Side-chain swaps in a nanobody against a Pseudomonadota toxin

The target is a toxin from Pseudomonadota, or possibly one domain of it: MLELLVRPRARRDLKEIWRYTVQQWGAAQADQYLYDLDREIQELLKFPELGTPYEHVRAGYRRLHVKRHLVFYRRDGQRLEIVRVLHDAMDVKSHL

The starting nanobody, numbered sequentially along its chain, is: EVQLVESGGGLVQAGGSLRLSCVASGIDFKNLNSAWYRQPPGNERDWVATISIYLAAYADSVKGRFTVSRDNAKNTLYLQMNSLEPEDTATYYCWDQQNKIWGQGTLVTVSS

Computed backbone of the complex, before any changes:
């Protein structure tokens, strides 16, 4: 199993998603959404190739689409690094 | 079978502290999003705090006073409650998001 590393910026992304989801739909929905994100991220530790390559914008990056968000990650040996978690409607190039 | 058992509740004076525990069996907390809820007498169950491997989050009414944590070696979820107020009186439940299961609850009574 790969070791998971979450960059500080990705942690902030997740906190903002939580805050927004609580504001819009309440804590129960935010819990479910965070659980769904976490479950898919845990699958990346088993199958790091689940996401699609994102080489055109950043060499070595992959992205996984989960609900309304894109999880950007890279593999570094036995570590899987979560780089950003961005809303699927954002201009991704300007935020990487 | 997944089972959650809360403990640590009791009677405490306003301004006091308690630490609640939730011990899991049949499941490994380190792979879970977990939460604490509370149900004041005669009221709905309200969210208190959530913990995952990414973050901890709190209801506004407890922010700064309560801290959620977990000890993976003991398969235990904790809620440290400081500066308790009478409105914190409730039955406290832990919640496992993966299996959609509640504990049986532990009663906290805060007296003035």
């Amino acid at each position: 199993m790969l070791e998971l590393l979450v960059r500080p910026r990705a942690r902030r992304d997740l906190k903002e998603i939580w805050r927004y989801t609580v504001q819009q739909w309440g804590a129960a929905q935010a819990d479910q959404y965070l659980y769904d994100l976490d479950r898919e991220i845990q699958e990346l530790l088993k199958f790091p190739e689940l996401g699609t390559p994102y080489e055109h914008v950043r060499a070595g990056y992959r992205r996984l689409h989960v609900k309304r968000h894109l999880v950007f990650y890279r593999r570094d040996g036995q570590r899987l690094e979560i780089v950003r978690v961005l809303h699927d409607a954002m201009d991704v190039k300007s935020h990487l | 079978e997944v089972q959650l058992v809360e403990s640590g509740g009791g009677l405490v004076q306003a301004g006091g502290s308690l630490r609640l525990s939730c011990v899991a069996s049949g499941i490994d907390f380190k792979n879970l999003n977990s939460a604490w809820y509370r149900q004041p007498p005669g009221n709905e169950r309200d969210w208190v705090a959530t913990i995952s491997i990414y973050l901890a989050a709190y209801a506004d009414s407890v922010k700064g006073r309560f801290t959620v944590s977990r000890d993976n070696a003991k398969n235990t979820l904790y809620l440290q409650m400081n500066s308790l107020e009478p409105e914190d009186t409730a039955t406290y439940y832990c919640w496992d998001q993966q299996n959609k299961i509640w504990g049986q609850g532990t009663l906290v009574t805060v007296s003035s």

All structures and binding effects described here come from computational predictions, not measurements.

The first mutant carries L55Y in the binder's CDR2. The starting design has no reliable placement on the toxin, so Leu55 has no assignable partners. The mutant ranks about the same, and the start remains the running best. Its placement is also uncertain, leaving no contacts to interpret.

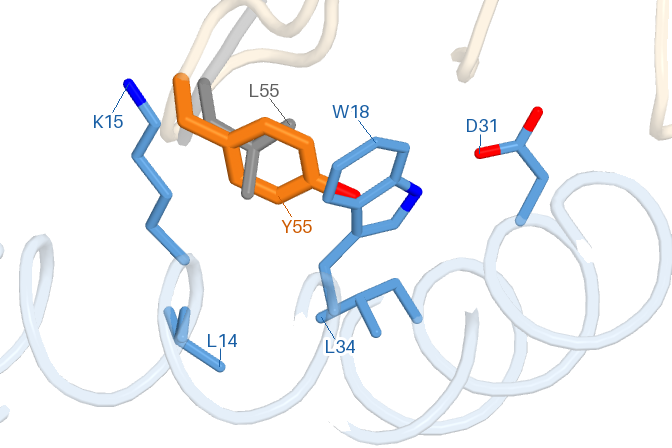
L55Y is shown with target Leu14, Lys15, Trp18, Asp31 and Leu34, with the old side chain gray, the new one orange and target residues blue. Dashes in these pictures mark polar contacts in a single prediction; the text counts only contacts that most of the models share.

L55A trims the same leucine to a methyl group. The calculation disfavors this swap, and it is dropped. Neither design docks convincingly, so contacts cannot explain the difference.

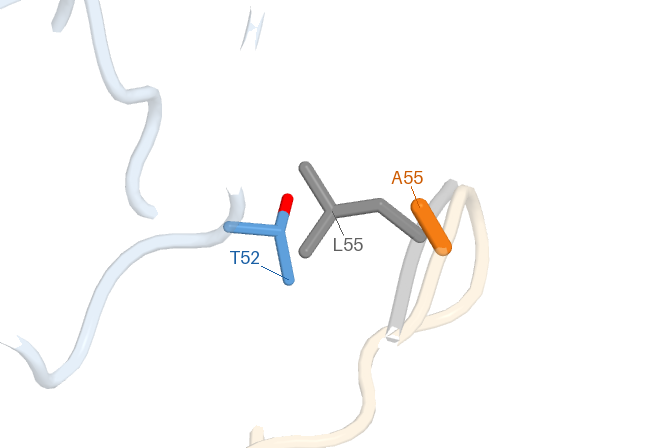
L55A is shown near target Thr52, with the old binder laid onto the new pose.

I53D puts an acid in place of the binder's Ile53, another CDR2 residue whose partners are undefined. The mutant ranks worse, so isoleucine stays. The binding mode is still unresolved, and so is the reason.

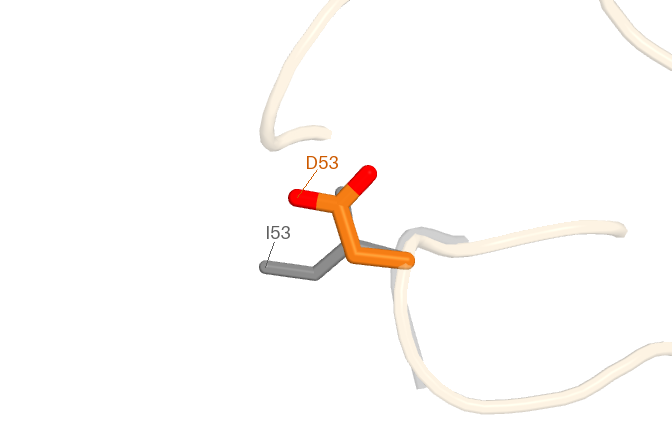
I53D is shown with the old binder laid onto the new pose and no target residue close enough to draw.

N33I replaces the polar Asn33 of CDR1, likewise without dependable contacts, with a branched hydrocarbon. The swap is predicted to stabilize the complex greatly, and this mutant becomes the running best. The nanobody now has a well-defined placement, with Ile33 resting against Asp31, Leu34 and Tyr35 on a target helix. Isoleucine probably suits the nonpolar surfaces of that leucine and tyrosine better than an amide, which is costly to remove from water.

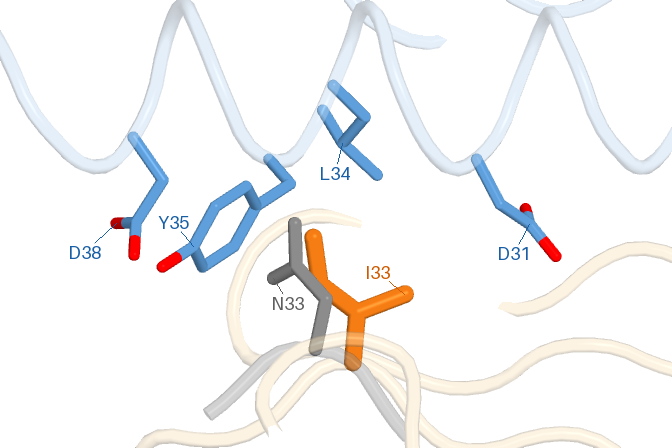
N33I is shown with target Asp31, Leu34, Tyr35 and Asp38.

Q97G removes the side chain of Gln97 in CDR3, which lies against target Asp31 and Tyr35 and hydrogen-bonds to target Gln32. Predicted binding diminishes sharply, and glutamine is retained. Gly97 makes no consistent contact with the toxin. The lost packing and hydrogen bond are the likely cost, perhaps compounded by a more flexible loop.

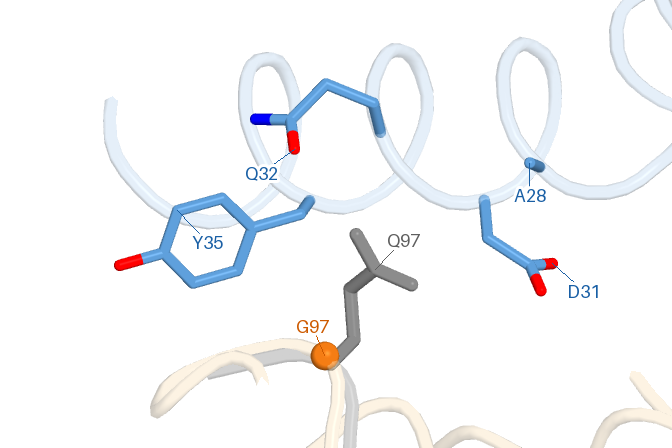
Q97G is shown with target Ala28, Asp31, Gln32 and Tyr35.

Q97H puts an imidazole ring where the same glutamine meets target Asp31, Gln32 and Tyr35. It ranks worse than the running best and is set aside. His97 touches all of these residues and still hydrogen-bonds to Gln32, which may be why it costs less than glycine. The contacts do not explain the remaining deficit, though a rigid ring may adapt less well than a flexible amide.

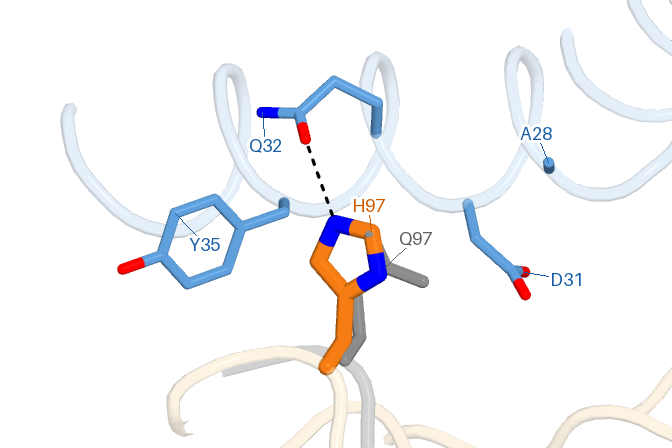
Q97H is shown with target Ala28, Asp31, Gln32 and Tyr35.

T50S takes a methyl group from Thr50 in CDR2, which both touches and hydrogen-bonds to target Asp31. The calculation strongly disfavors the change. Ser50 keeps the hydrogen bond and contacts target Trp18, but no longer nestles against Asp31. A hydroxyl alone therefore seems insufficient, and threonine's methyl may fill space while holding that hydroxyl in position.

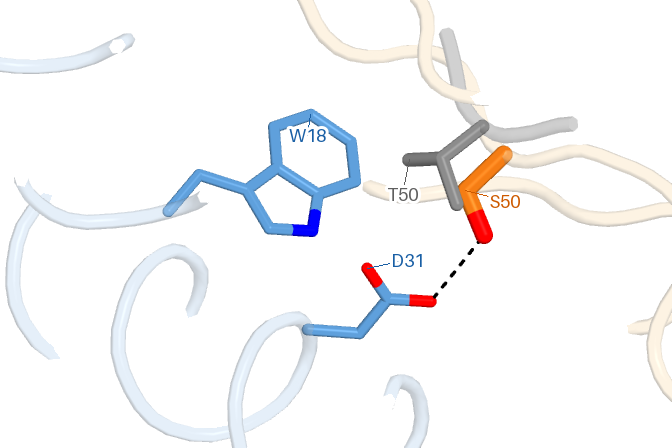
T50S is shown with target Trp18 and Asp31.

T50L exchanges that threonine, and its hydroxyl bonded to target Asp31, for a larger hydrocarbon. This mutant ranks far worse, so Thr50 stays. The nanobody loses its reliable placement. Leucine cannot donate a side-chain hydrogen bond and may crowd the carboxylate; taken with serine, it suggests that both threonine's shape and its polarity matter.

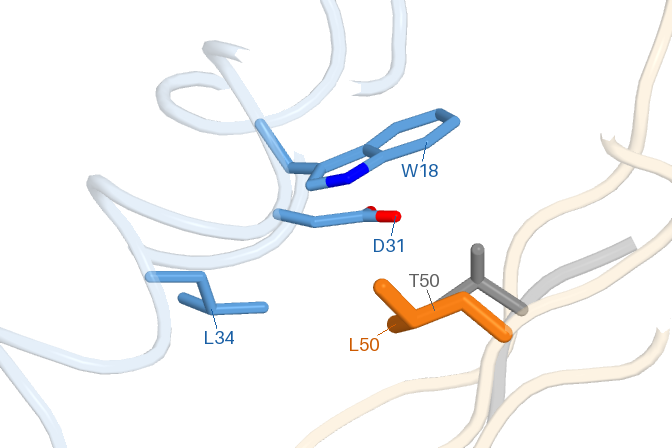
T50L is shown with target Trp18, Asp31 and Leu34.

I53E alters the binder's Ile53, which in the running best makes a backbone hydrogen bond with target Arg11. The swap is predicted to destabilize the complex and is not kept. That bond survives, but Glu53 brings a negative charge close to target Asp38. The neighboring binder residue, Tyr54, also loses contact with target Val6 and Ile41, along with its own backbone bond to Arg11. Repulsion between the acids plausibly shifts this part of the loop.

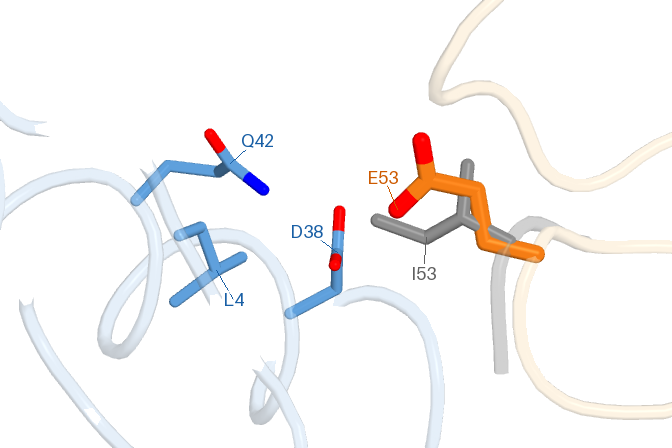
I53E is shown with target Leu4, Asp38 and Gln42.

Y54R replaces Tyr54 itself. This CDR2 residue sits among target Val6, Leu14, Leu34, Asp38 and Ile41, with a hydrogen bond to Asp38 and the backbone bond to Arg11. A large loss of binding is predicted, and the running best stands. With Arg54 the complex has no trustworthy arrangement. Although arginine could in principle pair with Asp38, its charge probably fits poorly in such a hydrophobic pocket.

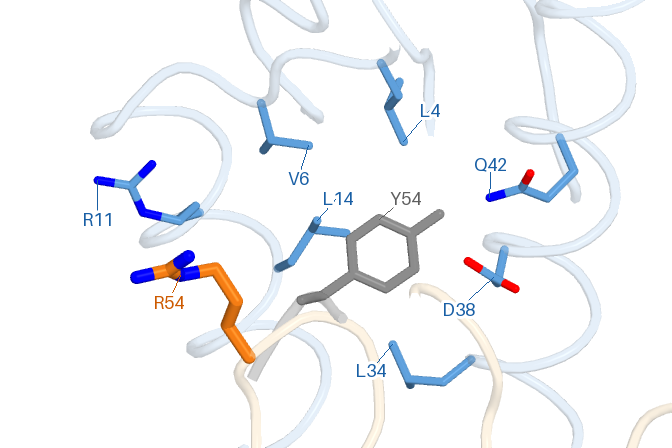
Y54R is shown with target Leu4, Val6, Arg11, Leu14, Leu34, Asp38 and Gln42.

Q98V changes Gln98 in CDR3, which leans on target Tyr35. The mutant ranks worse and is discarded. Val98 still reaches that ring, but the binder's adjacent Gln97 no longer does. A short side chain that branches close to the backbone may reshape the loop at its neighbor's expense.

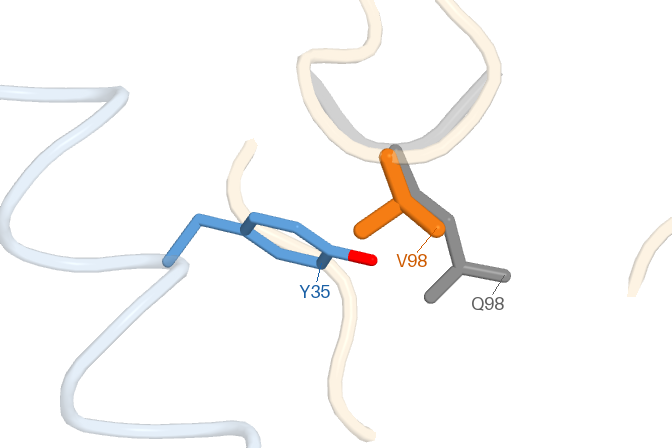
Q98V is shown with target Tyr35.

A57G removes the methyl group of Ala57, a CDR2 residue in contact with target Trp18. The calculation favors the swap, which joins N33I in the running best. Gly57 only grazes the tryptophan, so added contact does not account for the gain. Glycine may relieve crowding or allow the loop a more comfortable backbone conformation.

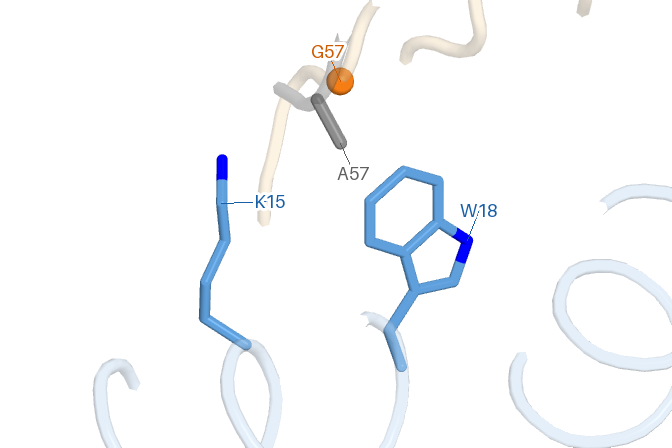
A57G is shown with target Lys15 and Trp18.

L55F enlarges the binder's Leu55, which now rests against target Lys15, Trp18 and Leu34. It is predicted to boost binding and is carried forward into the running best. Phe55 keeps those partners and also reaches target Leu14, suggesting that the flat nonpolar ring fills this hydrophobic patch more completely. That apparently outweighs the packing lost between binder Tyr54 and target Ile41, and between binder Gln97 and target Gln32.

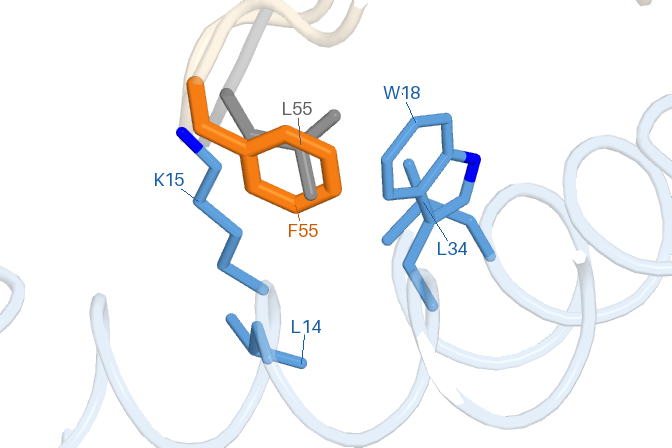
L55F is shown with target Leu14, Lys15, Trp18 and Leu34.

Y54L puts an aliphatic side chain in place of the binder's Tyr54, which at this stage touches target Val6, Leu14, Leu34 and Asp38 and retains its bonds to Arg11 and Asp38. The mutant ranks far worse and is dropped. It can no longer be placed on the toxin with confidence. Hydrophobicity alone seems inadequate here, since leucine offers neither the ring's reach nor a hydroxyl for the acid.

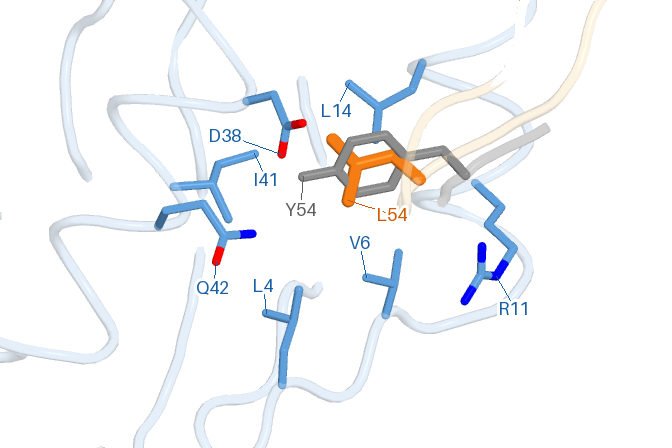
Y54L is shown with target Leu4, Val6, Arg11, Leu14, Asp38, Ile41 and Gln42.

Y54S keeps a hydroxyl but removes the ring that lies against target Val6, Leu14 and Leu34. The complex is predicted to be greatly destabilized, so tyrosine stays. Ser54 contacts only target Arg11, with which it keeps the backbone bond. Serine is probably too short either to fill the pocket or to deliver its hydroxyl to target Asp38.

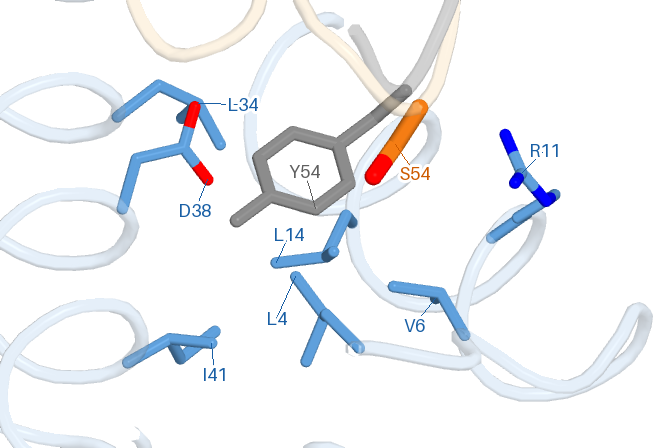
Y54S is shown with target Leu4, Val6, Arg11, Leu14, Leu34, Asp38 and Ile41.

F55Y adds a hydroxyl to the binder's Phe55, whose ring meets target Leu14, Lys15, Trp18 and Leu34. This swap is heavily disfavored by the calculation and is not adopted. Tyr55 loses Leu14, while binder Tyr54 loses its contact with target Leu34 and its backbone bond to target Arg11. The hydroxyl probably resists burial and displaces the loop. Tyrosine made little difference at this position in the starting design, but there it had no well-defined interface to disturb.

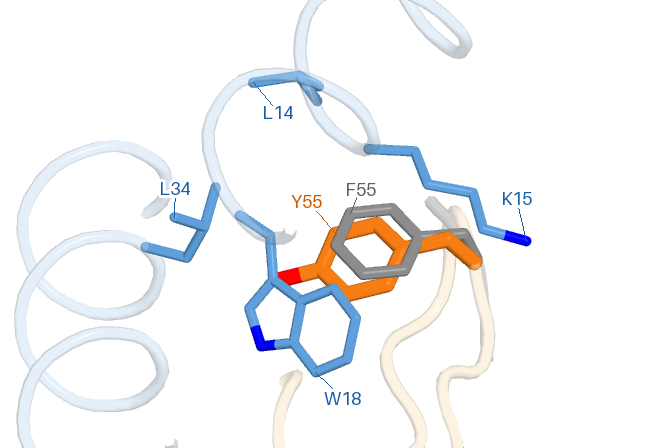
F55Y is shown with target Leu14, Lys15, Trp18 and Leu34.

Y54V substitutes a small branched residue for the binder tyrosine that spans the pocket from target Val6 to Asp38. It ranks far worse, leaving the running best unchanged. Val54 touches target Val6, Arg11 and Leu14, but misses Leu34 and Asp38 and makes none of tyrosine's hydrogen bonds. The backbone bond between binder Ala56 and target Lys15 also disappears. Together, the swaps at position 54 suggest that the ring and its hydroxyl help seat the surrounding loop.

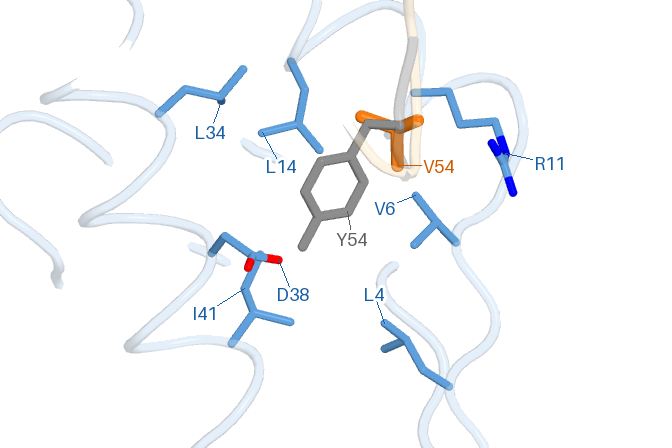
Y54V is shown with target Leu4, Val6, Arg11, Leu14, Leu34, Asp38 and Ile41.

Q98R introduces a positive charge where the binder's Gln98 meets target Tyr35. Predicted binding is essentially unchanged, and glutamine is kept. Arg98 lies against the same tyrosine and gains no other partner. Considering valine as well, this position seems to prefer a long, flexible side chain, with little to gain from a positive tip.

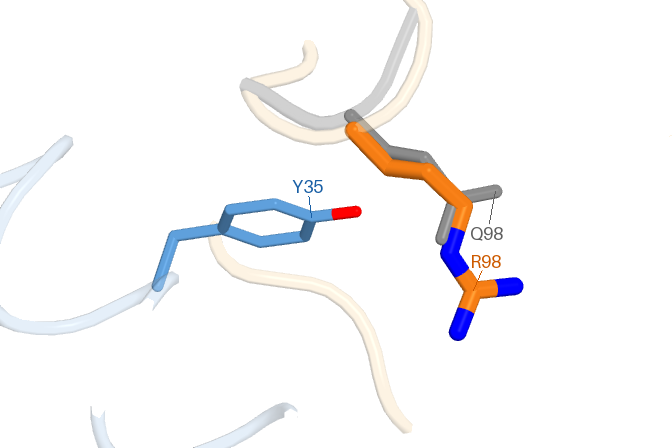
Q98R is shown with target Tyr35.

The best design overall combines N33I, L55F and A57G. It ranks far better than the start and has a confidently predicted interface.

Its sequence is: EVQLVESGGGLVQAGGSLRLSCVASGIDFKNLISAWYRQPPGNERDWVATISIYFAGYADSVKGRFTVSRDNAKNTLYLQMNSLEPEDTATYYCWDQQNKIWGQGTLVTVSS

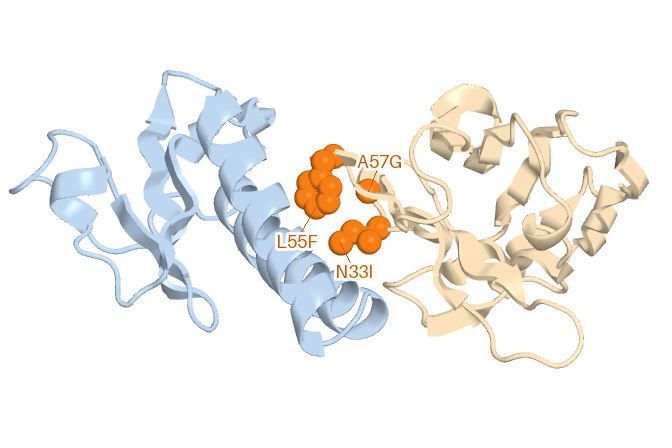
The whole final complex is shown with the target pale blue, the binder pale orange and the side chains that differ from the start as orange spheres.

The predictions favor a binder that covers the toxin's hydrophobic helical surface at Leu14, Trp18, Leu34 and Tyr35 while hydrogen-bonding to the nearby Asp31, Gln32 and Asp38. On the nanobody, that means nonpolar isoleucine at position 33, the source of the largest computed gain, and adjacent aromatics with different jobs. Tyr54 offers a ring to the pocket and a hydroxyl to target Asp38, whereas Phe55 does best with a nonpolar tip. Threonine is preferred at binder position 50, facing target Asp31, and glutamine at 97, facing target Gln32 and Tyr35. Glycine is favored over alanine at binder position 57, and position 98 accepts glutamine or arginine.

The modelled interface also includes backbone hydrogen bonds from binder Ile53 and Tyr54 to target Arg11, and from binder Ala56 to target Lys15. Binder framework Trp47 lies against target Trp18 and Ala27, and binder Lys100 hydrogen-bonds to target Gln32, though no swap tests either position. In the binder, the predictions argue against an acid at 53, against arginine, leucine, serine or valine at 54, and against a hydroxyl on the ring at 55. They likewise disfavor serine or leucine at 50, glycine or histidine at 97, and valine at 98.